# Redesigning a Minibinder for a PIN Domain-Containing Protein

The target is a PIN domain-containing protein, and the binder is an 83-residue minibinder.

Target sequence: MSIVLIDTCVLTDLATPESECFPWSADTLECLDADHVFVINPIIYAECAIGYTTIEEMEAFIAHLDFSVKPLPHEALFLAGKAFLHYRKNKGLKSNVLPDFFIGAHAAVEKYLLMTRDKGRFSTYFPSVELILPFQ

Starting binder sequence: RWAIFAEPRRKWEEMMAEVNAIVAAITGDPNPAASGKDPSTGSGRLYRELEEEAKIRLKAAMNQALAEAVAERNSPEGRRRNQ

Backbone model:
């Protein structure tokens, strides 16, 4: 079975049934569930937590999904730091892109598929990562 | 595990059909959902206000449903079935 790292935007879509993007995220996860294992990591957890008032509400959502929370190995942390250095050297000014580097590096090192709606977050610095993106 | 997400989506669609009907009745606008894309209109503003209220209610209901599902899974009966 292939392992899929689920990006924050996909989790947020599931938690936001009114979103125009909800159908893709929900349908794609349901379709892939037979042949894939879904995981998240602490960075994705932390980003998703922005939308919750209490940890108990967040934990109920994560527990129902039954996605494993995988720690980032040192290789992924190191790669993320180096990728961020290259971003800074290329005149990148945004500090809020650092979670992208952790998430992309985790998928690259572990050879996870990465399910996301946002190709641009990952394709420049992690071109080897196979993305699951919206059809059309 | 996926049905708990599909049900709120369906309820959302029902709620928004009701919002559309209520705004049409109050304002005379035959298509308040289209007018909601331009909040400068009176019917568009009312549509967006009711839409926002609907989002708040839906999220509270979904969070409650998830909390109840987790509590059931953690009950003595639920633990035996999951083990």
């Amino acid at each position: 079975m292939s392992i899929v790292l689920i990006d924050t935007c996909v989790l947020t879509d599931l938690a936001t049934p009114e979103s125009e993007c909800f159908p893709w995220s929900a349908d794609t996860l349901e379709c892939l569930d037979a042949d894939h294992v879904f995981v998240i990591n602490p960075i994705i957890y932390a980003e998703c937590a922005i939308g919750y008032t209490t940890i108990e509400e967040m934990e109920a959502f994560i527990a129902h999904l039954d996605f494993s929370v995988k720690p980032l190995p040192h290789e992924a942390l190191f790669l993320a730091g180096k990728a961020f250095l290259h971003y800074r050297k290329n005149k990148g000014l945004k500090s809020n892109v650092l979670p992208d580097f952790f998430i992309g590096a985790h998928a690259a090192v572990e050879k996870y598929l990465l399910m996301t709606r946002d190709k641009g977050r990952f394709s420049t610095y992690f071109p080897s990562v196979e993305l699951i993106l919206p059809f059309q | 595990r996926w049905a708990i997400f599909a049900e709120p989506r369906r309820k959302w669609e029902e709620m928004m059909a009701e919002v559309n009907a209520i705004v049409a009745a109050i304002t005379g606008d035959p298509n308040p959902a289209a007018s909601g894309k331009d909040p400068s209109t009176g019917s568009g503003r009312l549509y967006r206000e009711l839409e926002e209220e609907a989002k708040i209610r839906l999220k509270a209901a979904m969070n409650q449903a998830l909390a109840e599902a987790v509590a059931e899974r953690n009950s003595p009966e639920g633990r035996r079935r999951n083990q």

Every structure and every verdict on binding below is a computed prediction of interface quality, and no experiment stands behind any of them.

## 1. W2F and R73K

The first trial changed two binder residues: W2, in the loop at the start of the chain, became phenylalanine, and R73, late in helix 3, became lysine. Together they were expected to hurt binding, so the starting design remained the incumbent, the best design so far.

In the incumbent, W2 lay against the target's L29, E30, D33, F38 and F67 and also hydrogen-bonded to D33. R73 hydrogen-bonded to the backbone of the target's A63. The model could not place the variant reliably, so its new contacts are unknown. Phenylalanine keeps an aromatic ring but cannot make tryptophan's side-chain hydrogen bond, which may have contributed.

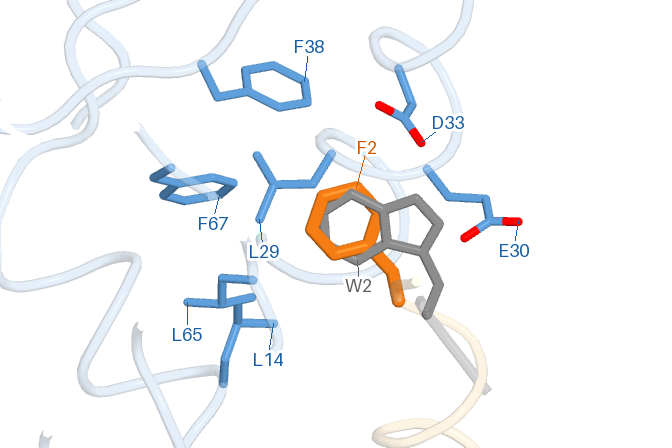
W2F on the binder, with the old side chain in gray, the new one in orange and target residues including L29, D33 and F38 in blue. Throughout, dashed lines are the polar contacts of just the one model drawn; the text counts only contacts that most of the models share.

## 2. R9F and L58I

Next, R9 on helix 1 became phenylalanine and L58 on helix 3 became isoleucine. The modelled interaction got weaker, and the incumbent stayed.

R9 had been doing two jobs: its side chain hydrogen-bonded to the backbone of the target's P17 and S19, and it also rested against P17, F22 and P23. L58 touched P17. No trustworthy placement came back for either new residue. Phenylalanine can cover greasy neighbors but cannot replace arginine's hydrogen bonds, a likely part of the cost. The share owed to L58I is unknown.

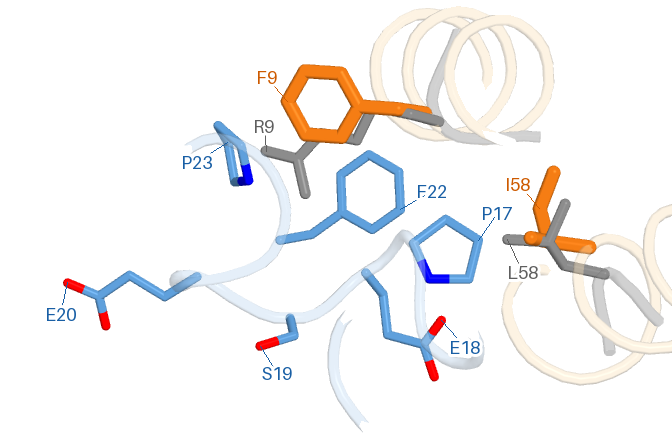
R9F and L58I on the binder, near the target's P17, S19, F22 and P23.

## 3. F5W and A67I

This trial enlarged two side chains: F5 on helix 1 became tryptophan, and A67 on helix 3 became isoleucine. Predicted binding was weaker, and the incumbent was kept.

F5 sat among the target's L14, F22, F61, H64 and L65, a largely greasy group. A67 made only slight contact with A60. The variant's pose was too uncertain to show what replaced those contacts. Tryptophan is larger than phenylalanine, so crowding is a plausible explanation, though A67I added bulk as well and the two were not separated.

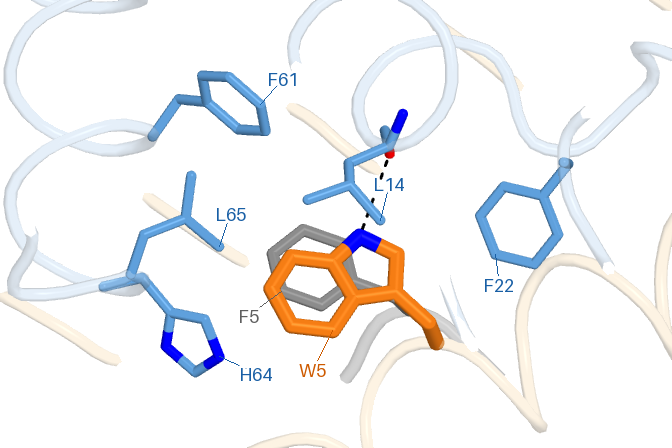
F5W on the binder, beside the target's L14, F22, F61, H64 and L65.

## 4. R1F and L66F

Here R1, the binder's first residue, and L66 on helix 3 both became phenylalanine. The pair was far less likely to bind, by the model, and the incumbent held its place.

R1 had formed a salt bridge with the target's D33, a hydrogen bond from its side chain to the backbone of L65, and another from its own backbone to H64. L66 packed against F61 and H64. The new arrangement could not be modelled with confidence. A greasy ring is a poor exchange for a positive charge beside an acidic residue, which may explain some of the loss.

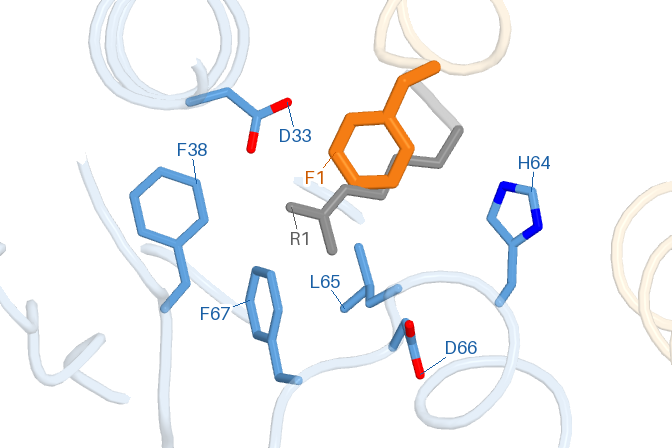
R1F on the binder, near the target's D33, H64 and L65.

## 5. R9I, K55R, L58D and M62F

Four mutations arrived together: R9I on helix 1, and K55R, L58D and M62F on helix 3. Predicted binding fell by a large margin, leaving the incumbent in place.

All four positions faced the same stretch of target. R9 reached P17, S19, F22 and P23; K55 touched E18; L58 met P17; M62 covered A15 and P17. The variant had no dependable pose, so the damage cannot be divided among them. L58D is a reasonable suspect, since it swapped a greasy side chain for a negative one at P17, right next to the negatively charged E18.

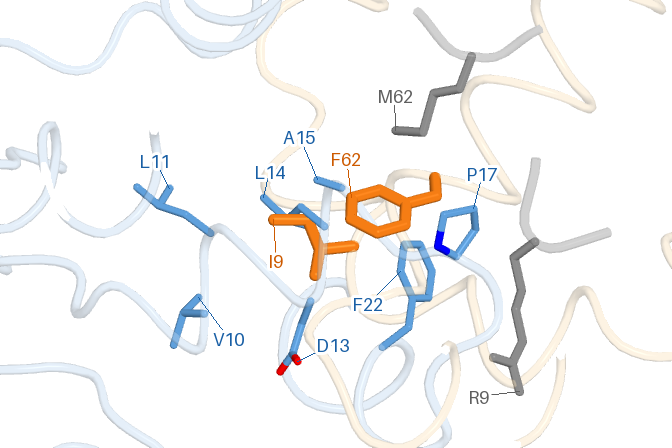
R9I and M62F on the binder, laid onto the earlier design's pose, near the target's A15, P17 and F22.

## 6. I4M and L66F

I4 on helix 1 became methionine, and L66 on helix 3 became phenylalanine for a second time. The model saw essentially no difference, and the incumbent was retained.

M4 kept I4's contact with the target's H64. F66 still met F61 and H64, as L66 had, and added A60. All of these side chains are greasy, so the exchange probably preserved the character of the surface. It also shows that L66F can be tolerated, which shifts some suspicion for trial 4 toward R1F without proving it.

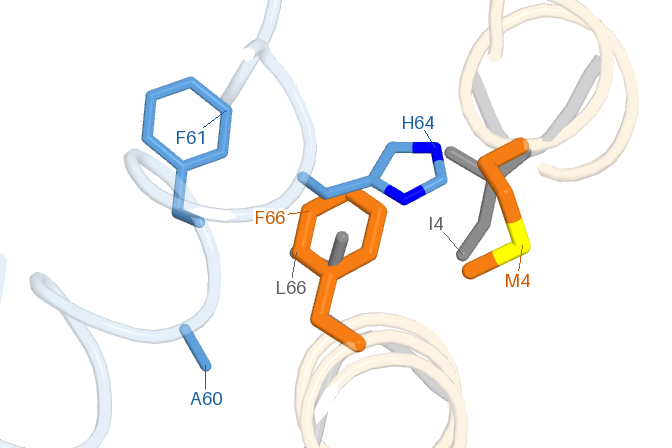
I4M and L66F on the binder, around the target's A60, F61 and H64.

## 7. R73K

R73K, part of the first trial, was now tested alone. Predicted binding was practically unchanged, and the incumbent stayed.

R73's hydrogen bond to the backbone of the target's A63 disappeared, and K73 made only glancing contact with A63 and H64. Both side chains are positively charged, but the lost bond seems to have mattered little. That makes W2F, or the combination, the likelier source of the loss in trial 1.

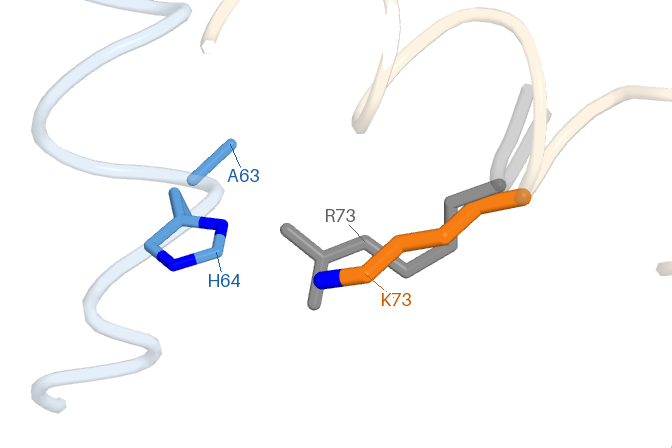
R73K on the binder, beside the target's A63 and H64.

## 8. W2L and P8M

W2 in the opening loop became leucine, while P8 on helix 1 became methionine. The result was level with the incumbent, which was not replaced.

L2 kept contact with the target's L29 and E30 but gave up W2's contacts with D33, F38 and F67, along with the hydrogen bond to D33. M8 still touched P17, as P8 had, and L58 gained a contact with E18. The contacts do not reveal why such a reduced footprint at position 2 cost nothing; a benefit from P8M could have offset it.

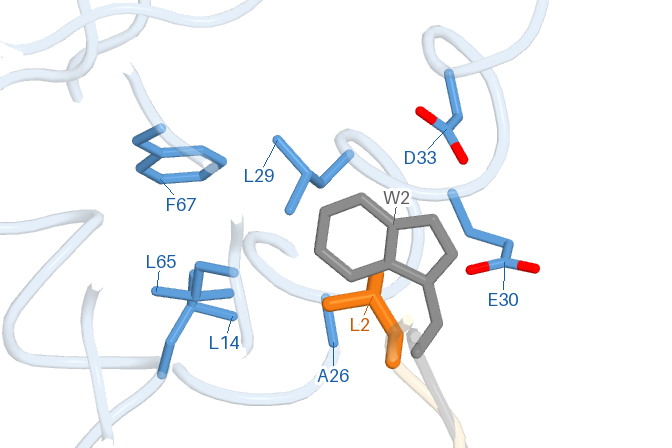
W2L on the binder, near the target's L29, E30, D33 and F67.

## 9. R1F, W12F, K59A and V70L

This set combined R1F in the loop, W12F on helix 1, and K59A and V70L on helix 3. It was expected to hurt binding badly, and the incumbent carried on.

R1 made the salt bridge and hydrogen bonds described in trial 4. W12 lay against the target's E18, V70 touched A60, and K59 had only a marginal contact with A15. No reliable pose emerged for the variant. R1F had now appeared in two badly ranked groups, again placing a greasy ring by D33, but neither trial isolated it.

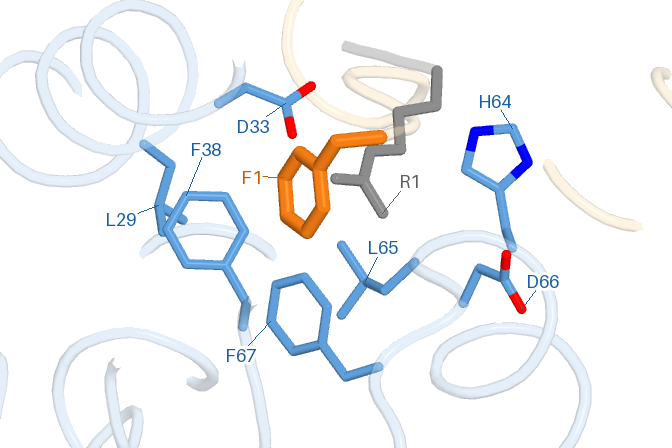
R1F on the binder, laid onto the earlier design's pose, near the target's D33, H64 and L65.

## 10. K59Y

A single mutation on helix 3 turned K59 into tyrosine. Predicted binding was stronger, and this variant became the new incumbent.

K59 had hardly engaged the target, with just a slight contact at A15. Y59 packed against E18 and hydrogen-bonded to it. Tyrosine pairs a broad ring with a polar hydroxyl, so it could plausibly do both. Other contacts shifted too: V70 gained E56 and E57, and L66 exchanged F61 for E57. M62 lost A15, and R1 lost its backbone hydrogen bond to H64.

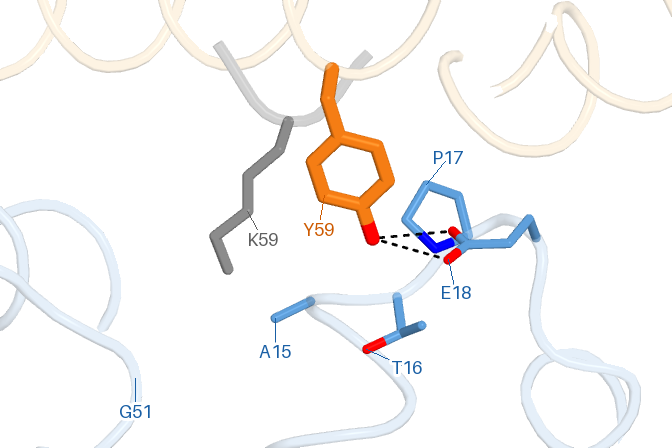
K59Y on the binder, near the target's A15, P17 and E18.

## 11. R1N, W2F, F5I and A60E

Working from the K59Y design, this trial changed R1 to asparagine and W2 to phenylalanine in the loop, F5 to isoleucine on helix 1, and A60 to glutamate on helix 3. The modelled interaction got stronger, and all four mutations were carried forward.

N1 lost R1's salt bridge with the target's D33 and its bond to the L65 backbone. F2 kept L29, E30 and D33, gained L65, and gave up F38, F67 and the hydrogen bond to D33. I5 held on to L14, F61 and L65 and added F22 and A26, but lost H64. E60, like A60, made no steady contact. On paper the losses look serious, so the contacts do not account for the gain, and no single mutation can claim it.

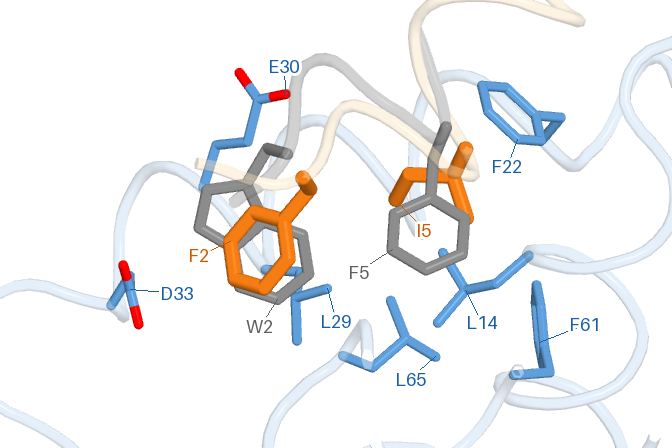
W2F and F5I on the binder, among the target's L14, F22, L29, D33 and L65.

## 12. L58N

L58 on helix 3 became asparagine, with nothing else altered. Predicted binding was weaker, and the incumbent stood.

L58 had rested on the target's P17. N58 left that contact and hydrogen-bonded to E18, while neighboring Y59 lost both its hydrogen bond and its packing there. M62 also moved off P17 and onto F61. A polar side chain is a weaker match for greasy P17, and the new bond seems merely to have replaced one the design already had.

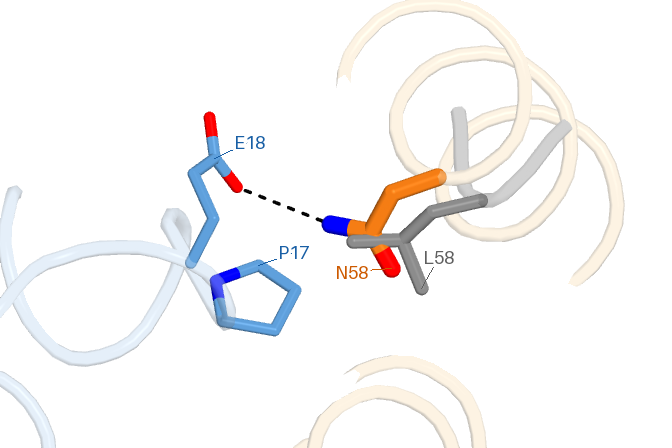
L58N on the binder, beside the target's P17 and E18.

## 13. A6V and P8M

Two helix 1 residues changed: A6 became valine and P8 became methionine. The pair was expected to help, and it became the new incumbent.

V6 brushed the target's F22 and E30, where A6 had made no steady contact. M8 kept P8's contact with P17. Elsewhere, the backbones of I4 and I5 each gained a hydrogen bond to H64, and F2 regained F38, although I4 lost F61 and L65. Valine's extra greasy bulk may have helped near F22, but the two mutations were not tested apart.

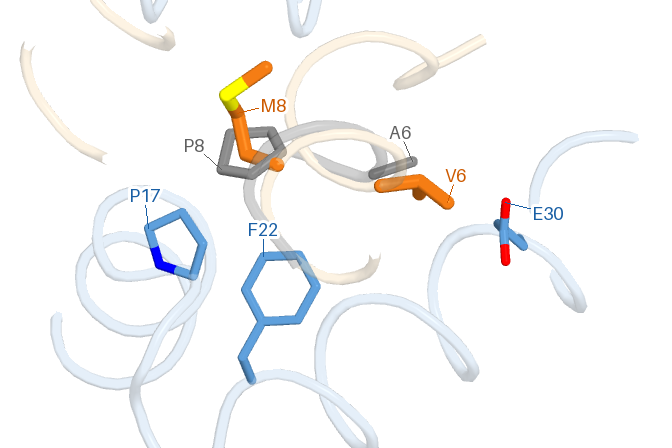
A6V and P8M on the binder, near the target's P17, F22 and E30.

## 14. I5L, M8F, R9Y and L66I

Three helix 1 mutations, I5L, M8F and R9Y, were joined by L66I on helix 3. Predicted binding was far weaker, and the incumbent remained.

L5 kept the target's F22 and gained F61, but lost L14, H64 and the backbone hydrogen bond to H64. F8 stayed on P17. Y9 packed against P17, F22 and P23 without R9's hydrogen bonds to the backbone of P17 and S19. I66 kept F61 and H64 and added A60. Losing those hydrogen bonds probably hurt, though four changes at once leave the blame shared.

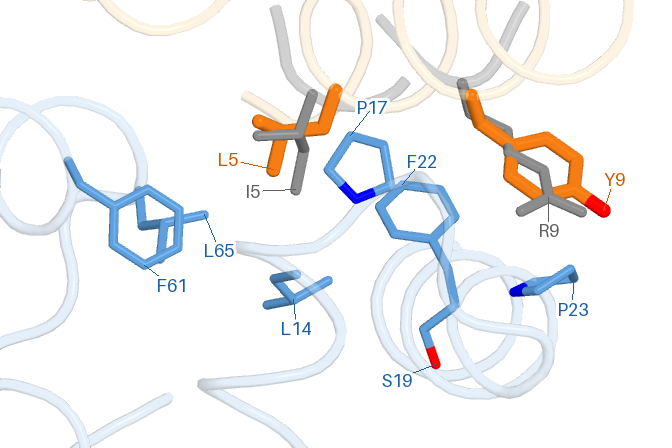
I5L and R9Y on the binder, near the target's L14, P17, S19, F22 and F61.

## 15. A3Y

A3, at the start of helix 1, became tyrosine. The prediction was about even, so the incumbent was kept.

A3 had only grazed the target's H64, whereas Y3 packed firmly against it. R9 also gained contact with P17, but F2 lost F38. The larger side chain did find a partner, yet that gain may have been offset by the change at F2.

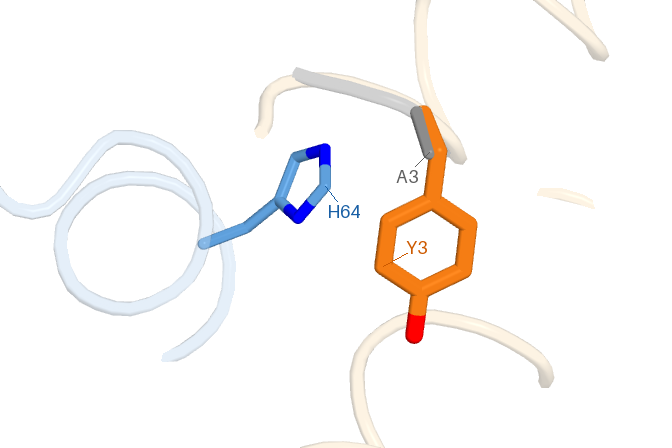
A3Y on the binder, beside the target's H64.

## 16. F2Y, W12Q, L58V and L66V

This trial combined F2Y in the loop, W12Q on helix 1, and L58V and L66V on helix 3. The variant was much less likely to bind, by the model, and the incumbent was unchanged.

F2 had packed against the target's L29, D33, F38 and L65, W12 against E18, L58 against P17, and L66 against F61 and H64. The model offered no firm placement for the replacements. Three of the four shrank a side chain, so lost coverage is a fair guess, with no way to say which loss mattered most.

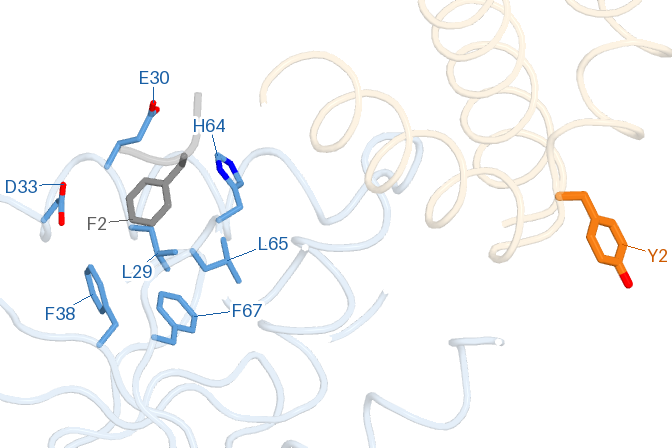
F2Y on the binder, laid onto the earlier design's pose, near the target's L29, D33, F38 and L65.

## 17. L58Y

L58 was tested alone again, this time as tyrosine. The mutation was expected to hurt binding severely, and the incumbent stayed.

Y58 still packed against the target's P17, so the direct contact survived. Its surroundings did not: M8 lost P17, R9 lost P23, and I5 lost its backbone hydrogen bond to H64, while W12 gained P17. Tyrosine is considerably bulkier than leucine, and it may have pushed its neighbors aside.

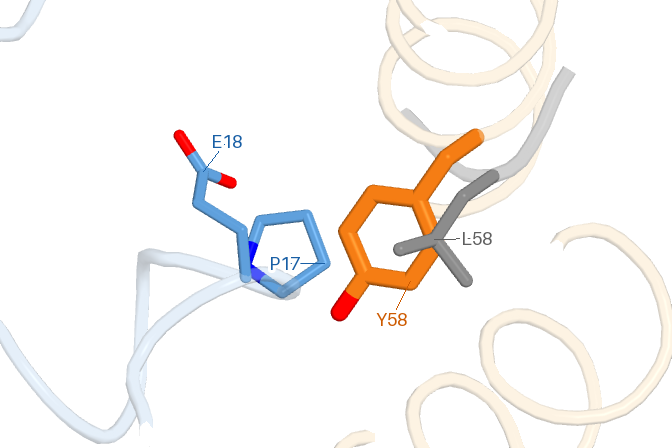
L58Y on the binder, near the target's P17 and E18.

## 18. F2Y, I5V, L58Y and M62L

L58Y returned alongside F2Y in the loop, I5V on helix 1 and M62L on helix 3. Predicted binding dropped sharply, and the incumbent was not displaced.

Y2 lost the target's F38. V5 kept H64 and gained F61, but lost L14, F22 and the backbone hydrogen bond to H64. Y58 stayed on P17, while L62 made no steady contact. K55 gained a salt bridge with E18, which was evidently not enough to compensate. L58Y had already done badly alone, so it probably contributed here; the other three remain unresolved.

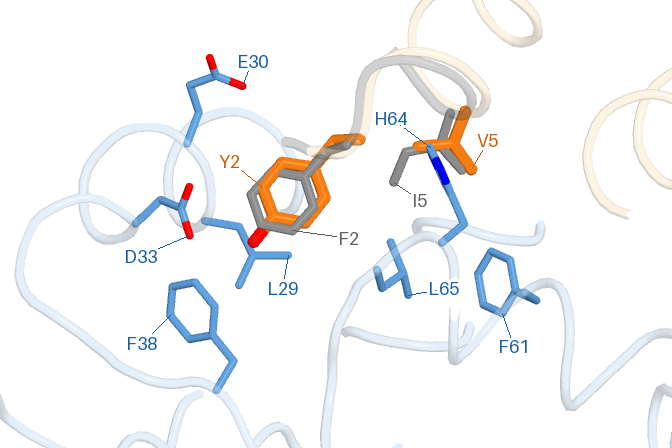
F2Y and I5V on the binder, near the target's L29, D33, F38, F61 and H64.

## The best design

The overall best was the incumbent from trial 13, carrying R1N, W2F, F5I, A6V, P8M, K59Y and A60E. The model ranked it far above the starting design.

Best binder sequence: NFAIIVEMRRKWEEMMAEVNAIVAAITGDPNPAASGKDPSTGSGRLYRELEEEAKIRLYEAMNQALAEAVAERNSPEGRRRNQ

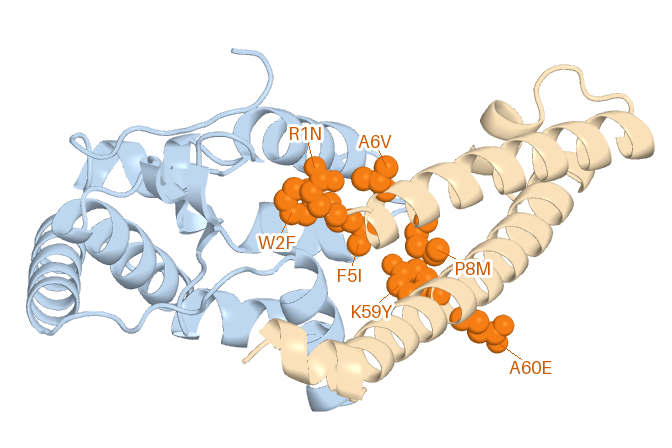
The whole complex, with the target in pale blue, the binder in pale orange and the side chains that differ from the start shown as orange spheres.

## What this target wants from a binder

Around the target's P17 and E18, the predictions favor a greasy residue of leucine's size at binder position 58. Asparagine and tyrosine each lost ground there alone, and isoleucine, valine and aspartate appeared only in losing groups. Next door, tyrosine at 59 is the clearest single gain, pairing a ring with a polar group against E18. M62 and W12 also belong to this patch; their replacements always fared badly, but never in isolation.

Arginine at position 9 looks worth keeping for its hydrogen bonds to the backbone of P17 and S19. Phenylalanine, isoleucine and tyrosine all failed there, though always in company.

Near the target's L14, F22 and H64, position 5 favors a greasy side chain, with isoleucine in the best design. Tryptophan, leucine and valine came out worse in mixed sets. Position 66 also suits a greasy residue facing F61 and H64, and phenylalanine was tolerated there in one pairing. At position 8, methionine kept contact with P17 in both a neutral and a winning pair.

By L29 and D33, phenylalanine at position 2 works in the best design, although W2F lost in an earlier pairing, so its value may depend on context. Position 1 can do without its salt bridge to D33, but phenylalanine there is best avoided, as both groups containing it fell far behind. Positions 3 and 73 appear forgiving: A3Y and R73K each made little difference alone.

Overall, the predictions favor greasy side chains of the right size in the pockets, polar groups where E18 and the exposed backbone can use them, and caution about adding bulk or polarity at position 58.